Researcher: The target is a DUF4833 domain-containing protein from Trichomonas vaginalis: MTQEKVSYELFRFTKSENKNYVVYEVVMKKDDPTKMDTVHGYWVLGQTDGSIEELNWFEKKFGYGIQIDKVEEDKITFHCVAIKYFVLICEKAGDKYQCRTEIDGVQAYISSIYIDVTTVILIKPVIHSITVTGHAVDDGREVKQVIVPNKK

The starting nanobody, numbered sequentially along its chain, is: QVQLVESGGGLVQAGGSLKVSCAASGRTLGEFHNAWFRQAPGKEREFVSGILTDGSTGYADSVKGRFTISRDNTKNTVSLQMDSLKPEDTAVYYCAAPDTELSSNLRFFFLDYWGQGTQVTVSS

Modeller: All structures and outcomes here are computed from predictions of the binding interface, not measured.

Researcher: The first trial gives the binder valine in place of Leu52, tyrosine in place of Gly58, glutamine in place of Arg107 and valine in place of Phe110. Does that weaken binding?

Modeller: Yes, it is predicted to. Binder Leu52 originally rests against target Trp57, Lys61 and Phe62, Arg107 pairs backbones with target Ala82, and Phe110 touches target Pro149. The variant has no reliable pose, so the cause is unclear.

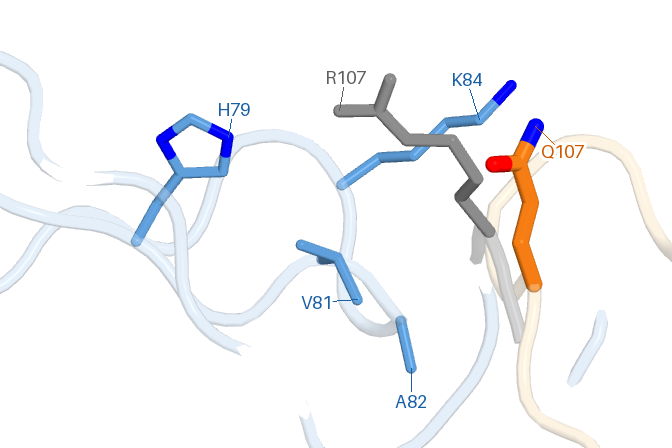
Glutamine in place of binder Arg107 near target Ala82 and Lys84, with the old side chain gray, the new orange and target residues blue. Dashes in these pictures mark polar contacts in a single prediction; only those that persist from model to model count as bonds in the text.

Researcher: I'm curious whether glutamine in place of Leu102 and proline in place of Leu111 hold the target more firmly than the starting design does.

Modeller: No, about as firmly in the prediction. Binder position 111 loses its packing on target Phe58, while Phe109 gains a backbone hydrogen bond with target Phe62, which may compensate. The starting design remains the current lead.

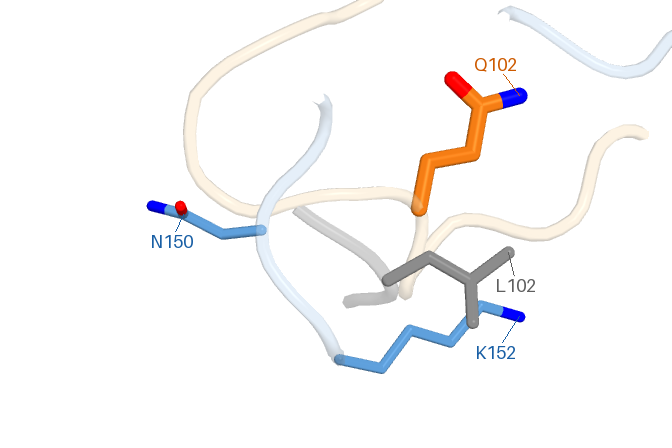
Glutamine in place of binder Leu102, near target Asn150 and Lys152.

Researcher: Do aspartates in place of Leu52 and Ser56 strengthen binding?

Modeller: Yes, predicted binding is far stronger, and this becomes the current lead. Both CDR2 aspartates form salt bridges with target Lys61, where leucine offered only packing and serine no steady contact. Asp56 also hydrogen-bonds to target Trp57. Matching the lysine's positive charge probably explains the pair's benefit. Meanwhile, binder Phe108 withdraws from target Gly63, Tyr64 and Ala82.

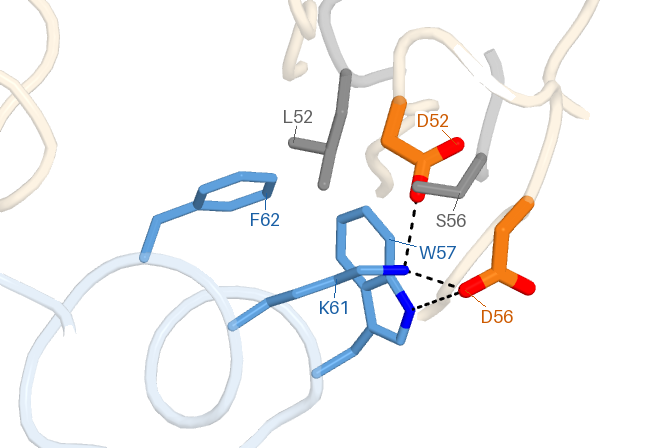
Aspartates in place of binder Leu52 and Ser56, near target Trp57, Lys61 and Phe62.

Researcher: Do phenylalanine in place of Asp52 and methionine in place of Phe108 weaken binding?

Modeller: Yes, greatly in the prediction, and no dependable pose emerges. Binder Phe108 was only grazing the target, so losing the salt bridge from Asp52 to target Lys61 seems the likelier cause.

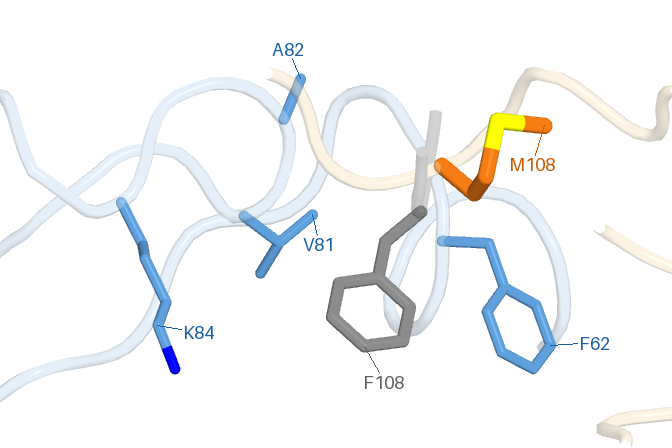
Methionine in place of binder Phe108, near target Phe62 and Ala82.

Researcher: Is the target held more firmly with isoleucine in place of Phe108 and leucine in place of Phe109?

Modeller: No, modelled binding is about equal, so neither is kept. Binder Phe109 was filling a largely hydrophobic pocket formed by target Gly63, Tyr64, Ala82, Ile115 and Ile127. Ile108 now takes much of it, while Leu109 sits on target Pro125. Exchanging one nonpolar occupant for another may be an even trade.

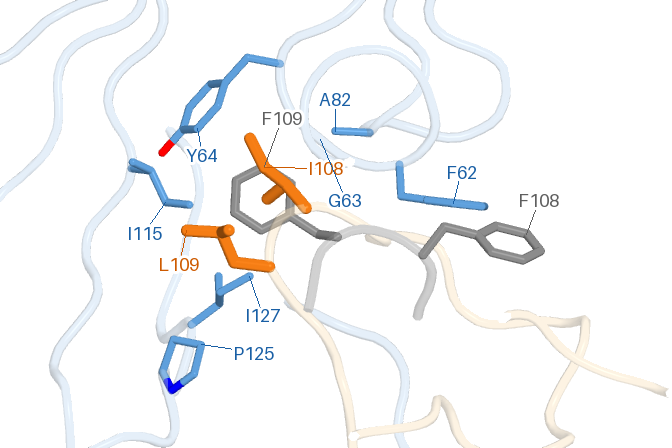
Isoleucine in place of binder Phe108 and leucine in place of Phe109, near target Tyr64 and Pro125, with the old binder overlaid on the new pose.

Researcher: Does binding strengthen with methionine in place of Leu102, tyrosine in place of Asn105, serine in place of Leu106 and leucine in place of Phe108?

Modeller: No, it is predicted to get much weaker. Binder Tyr105 packs on the target but loses asparagine's hydrogen bonds to target Lys84, Val148 and Asn150. Small, polar Ser106 gives up leucine's contacts with target Ile83, Ile130 and Pro149. Leu108 reaches the pocket, apparently without making up for these losses.

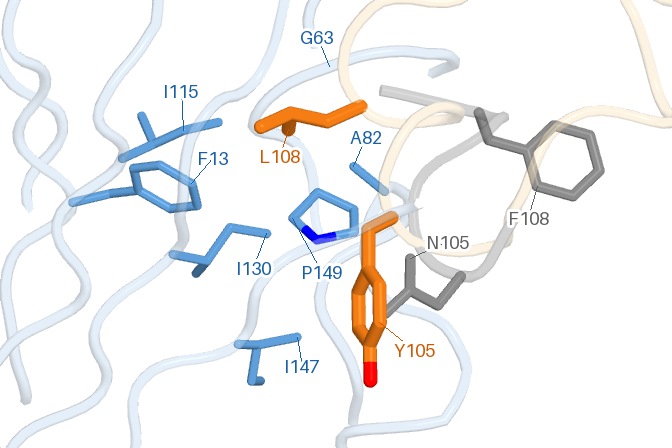
Tyrosine in place of binder Asn105 and leucine in place of Phe108, near target Ala82, Ile147 and Pro149.

Researcher: Do glycine in place of Ser103 and isoleucine in place of Phe108 weaken binding?

Modeller: No, predicted binding looks unaffected, and the current lead stays. The backbone of binder Gly103 bonds to target Asn150. Ile108 enters the pocket, but Phe109 lets go of target Ala82 and Ile127, so gains and losses may cancel.

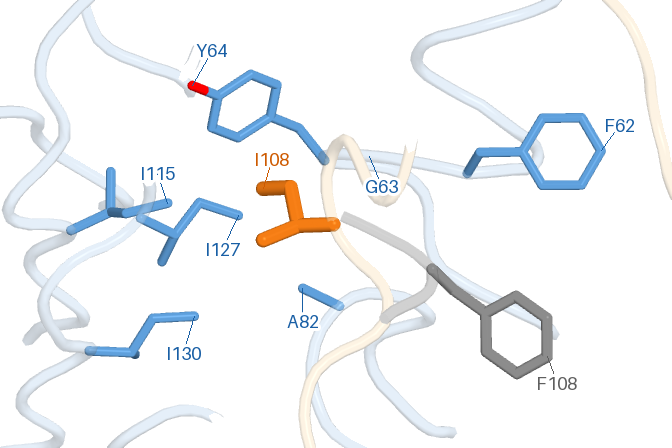
Isoleucine in place of binder Phe108, near target Tyr64, Ala82 and Ile115, with the old binder overlaid on the new pose.

Researcher: Is the grip firmer with tryptophan in place of Asp56, glutamine in place of Leu102, isoleucine in place of Phe109 and tyrosine in place of Leu111?

Modeller: No, it is expected to be far looser. The binder loses a charge partner for target Lys61 and its ring in the pocket, and alters a side chain resting on target Phe58. Any of these could matter, but there is no trustworthy pose to consult.

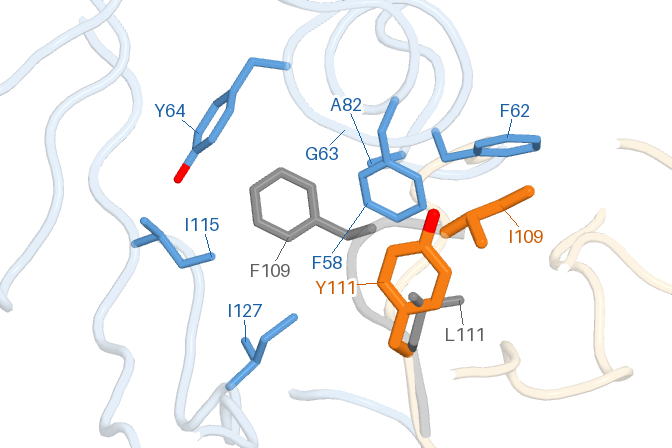
Isoleucine in place of binder Phe109 and tyrosine in place of Leu111, overlaid on the earlier pose near target Phe58, Phe62 and Tyr64.

Researcher: Do methionine in place of His33, tyrosine in place of Gly58, leucine in place of Phe108 and threonine in place of Phe109 strengthen binding?

Modeller: No, computed binding is much weaker, with no settled pose. In the current lead, binder His33 lies against target Phe62 and Phe109 fills the pocket. Threonine may be too small and polar for that role, though its effect is not isolated.

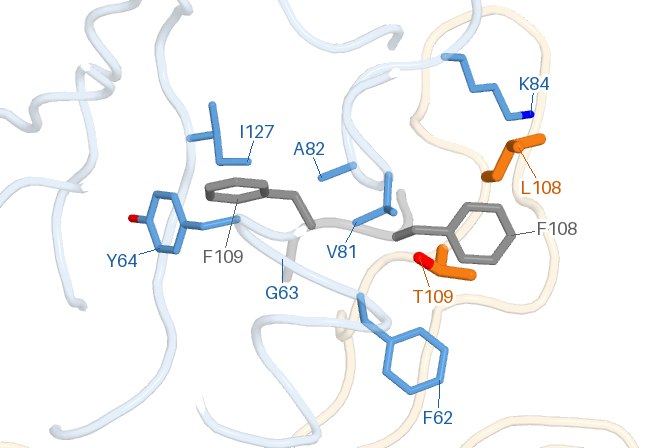
Leucine in place of binder Phe108 and threonine in place of Phe109, overlaid on the earlier pose near target Phe62, Tyr64 and Ala82.

Researcher: Do isoleucines in place of Pro98 and Phe108 weaken binding?

Modeller: No, they strengthen predicted binding, and both join the current lead. Binder Ile98 meets target Phe58 and Phe62, where proline had no lasting contact. Ile108 fills the pocket, partly displacing Phe109, and pairs backbones with target Ala82. Earlier variants with Ile108 came out even, which suggests that Ile98 or the combination supplies the gain.

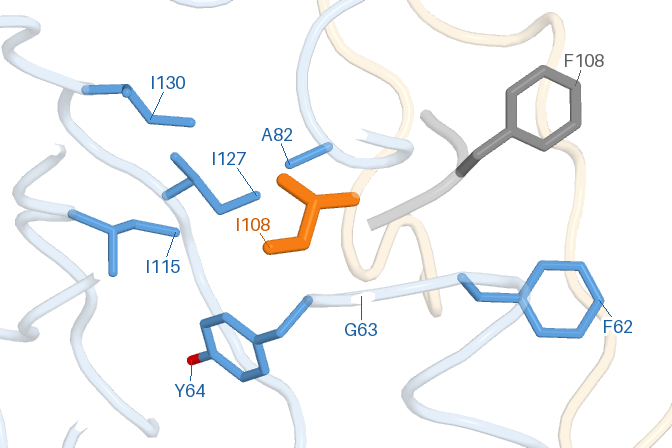
Isoleucine in place of binder Phe108, near target Tyr64, Ala82 and Ile127, with the old binder overlaid on the new pose.

Researcher: I'd appreciate your insight on isoleucine in place of Thr57 with leucine in place of Phe109. Is the target bound more firmly?

Modeller: No, less firmly in the model. Binder position 57 loses its backbone hydrogen bond to target Trp57. Leu109 moves toward target Ala82, Ile115 and Ile127, giving up packing on target Phe58, Gly63 and Tyr64 and a backbone bond with target Phe62. The ring may suit that aromatic surface better.

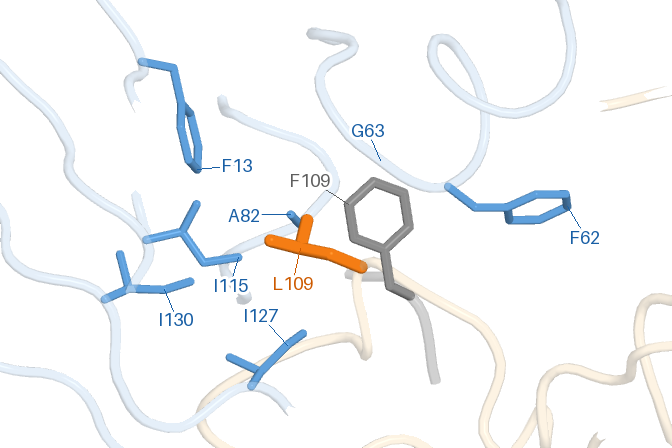
Leucine in place of binder Phe109, near target Ala82, Ile115 and Ile127.

Researcher: Does binding strengthen with alanine in place of Gly50, lysine in place of Gly58, arginine in place of Ser103 and glycine in place of Arg107?

Modeller: No, predicted binding falls sharply, and the pose is uncertain. Both original glycines lie beside target Trp57, where room may be limited. Binder Ser103 was bonding to target Lys84 and Asn150, while Arg107 lay along target Val81 and Lys84, packing that glycine cannot supply.

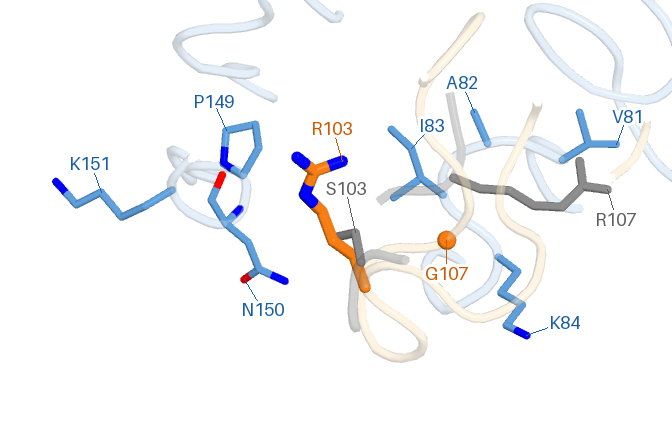
Arginine in place of binder Ser103 and glycine in place of Arg107, near target Val81, Lys84 and Asn150.

Researcher: Do lysine in place of Glu101, serine in place of Asn105, phenylalanine in place of Leu106 and tryptophan in place of Phe110 weaken binding?

Modeller: Yes, they are predicted to, and the pose shifts. Reversing the charge at binder position 101 removes a salt bridge with target Lys84, and Ser105 lacks asparagine's hydrogen bonds. Phe106 retains leucine's partners and Trp110 moves from target Lys151 to Lys124, so the polar losses look more responsible.

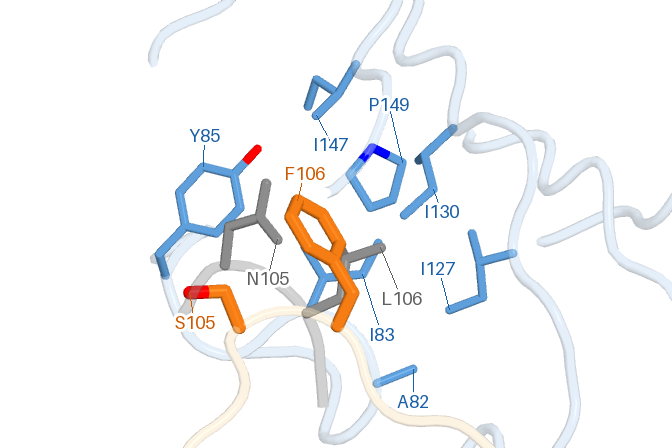
Serine in place of binder Asn105 and phenylalanine in place of Leu106, near target Ile83, Tyr85 and Pro149.

Researcher: Would leucine in place of Asp56, tyrosine in place of Thr57, isoleucine in place of Asn105 and tryptophan in place of Asp112 hold the target more firmly?

Modeller: No, far less firmly by prediction, with no reliable pose. The new side chains cannot reproduce the salt bridges from binder Asp56 to target Lys61, or from Asp112 to target Lys124 and Lys151. Nor can isoleucine replace the amide bonding to target Val148 and Asn150. These losses plausibly add up.

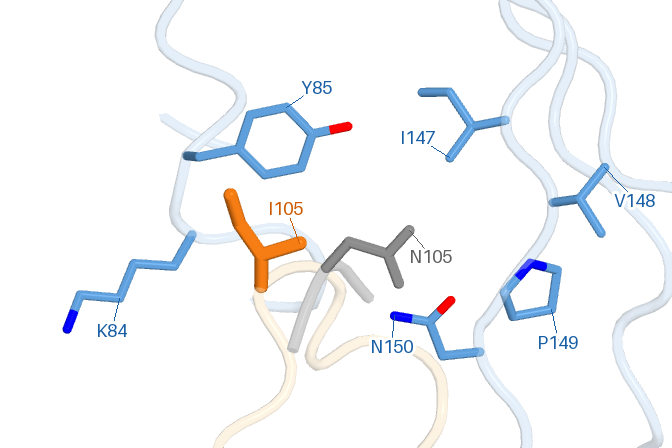
Isoleucine in place of binder Asn105, near target Lys84, Val148 and Asn150.

Researcher: Do tyrosine in place of Ser104 and leucine in place of Phe109 strengthen binding?

Modeller: No, modelled binding gets weaker. Binder Tyr104 only brushes target Tyr85 and Asn150, losing serine's hydrogen bonds to the latter. Leu109 touches just target Phe62, whereas phenylalanine covered target Phe58, Gly63 and Tyr64. Either loss could contribute.

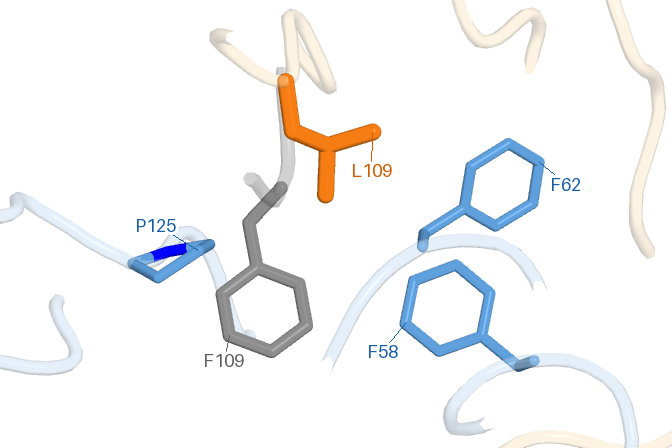
Leucine in place of binder Phe109, near target Phe58 and Phe62, with the old binder overlaid on the new pose.

Researcher: Does binding weaken with isoleucine in place of Thr57, glycine in place of Ser103, tyrosine in place of Ser104 and isoleucine in place of Leu111?

Modeller: No, it is predicted to strengthen, and all four mutations enter the current lead. Binder Tyr104 now hydrogen-bonds to target Lys124 and leans on target Lys151, while Gly103 bonds to target Asn150. Ile111 keeps contact with target Phe58, and Ile57 merely grazes target Trp57. Ile57 and Tyr104 each appeared in a weaker variant with Leu109, so retaining Phe109 may matter, as may glycine's flexibility beside the tyrosine.

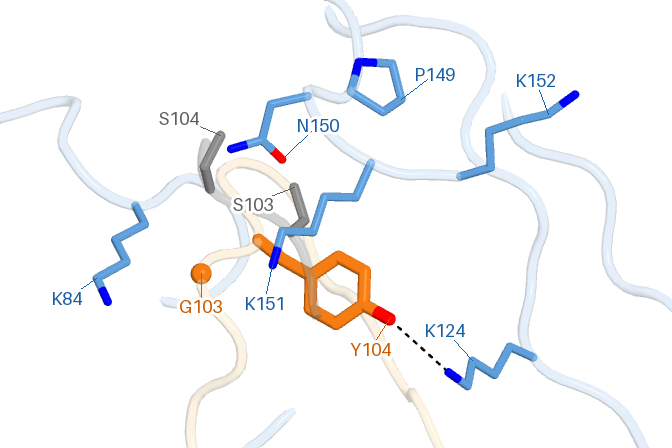
Glycine in place of binder Ser103 and tyrosine in place of Ser104, near target Lys124, Asn150 and Lys151.

Researcher: I'm curious whether tyrosine in place of Asp56 and valine in place of Leu106 give a firmer hold than the current lead.

Modeller: No, the computed hold is far weaker. Binder Tyr56 loses both the salt bridge to target Lys61 and the hydrogen bond to target Trp57. The shorter Val106 still touches target Ile127, Ile130 and Pro149, but no longer reaches Ile83, Ile147 or Val148. Both charge and reach probably count.

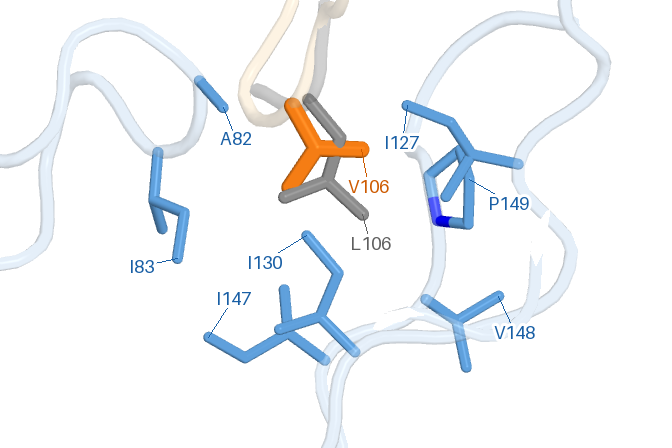
Valine in place of binder Leu106, near target Ile83, Ile130 and Ile147.

Researcher: Do serine in place of Gly103 and lysine in place of Asn105 strengthen binding?

Modeller: No, predicted binding gets much weaker. Binder Lys105 keeps the backbone pairing with target Lys84 but loses the bonds to target Val148 and Asn150. Positions 102, 103 and 104 of the binder also lose hydrogen bonds, suggesting that this stretch of CDR3 works as a unit.

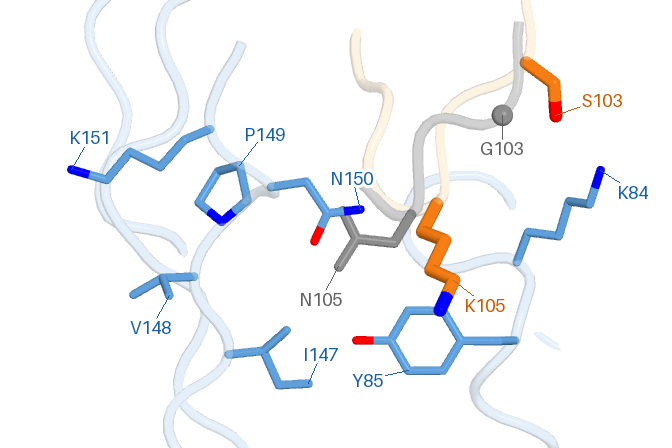
Serine in place of binder Gly103 and lysine in place of Asn105, near target Lys84, Val148 and Asn150.

Researcher: Which design comes out best overall?

Modeller: The one carrying Asp52, Asp56, Ile57, Ile98, Gly103, Tyr104, Ile108 and Ile111. It is predicted to bind far better than the start, with a confidently modelled interface: QVQLVESGGGLVQAGGSLKVSCAASGRTLGEFHNAWFRQAPGKEREFVSGIDTDGDIGYADSVKGRFTISRDNTKNTVSLQMDSLKPEDTAVYYCAAIDTELGYNLRIFFIDYWGQGTQVTVSS

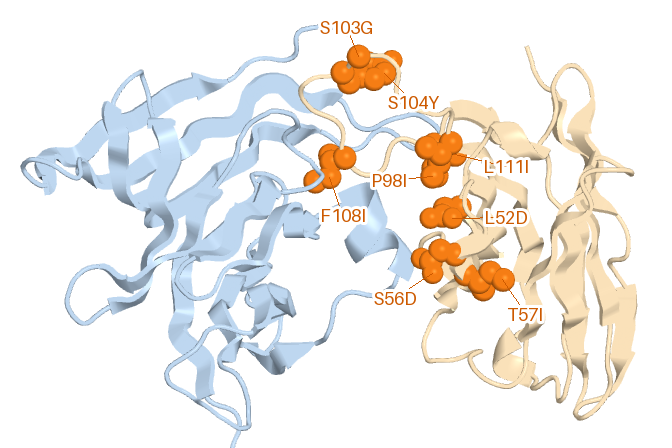
The final complex, with the target pale blue, the binder pale orange and side chains that differ from the start as orange spheres.

Researcher: What does this target want from a binder?

Modeller: The predictions favor aspartates at binder positions 52 and 56, facing target Lys61, and nonpolar CDR3 side chains that fit their sites. Leu106 spans target Ile83, Ile130 and Ile147, and Ile108 fills the pocket by target Tyr64 and Ala82. Binder Ile98, Phe109 and Ile111, with framework Phe37 and Phe47, cover the aromatic patch of target Trp57, Phe58 and Phe62. They also favor binder Gly103 and Asn105 hydrogen-bonding to the target's tail around Asn150, with binder Tyr104 and Asp112 engaging target Lys124.

They disfavor replacing either CDR2 aspartate with a bulky uncharged residue, replacing Asn105 or shrinking Leu106. Variants that enlarge binder Gly58 or replace Arg107 also fare worse, and those without Phe109 at best break even. Because every trial combines mutations, these preferences for single positions remain inferences.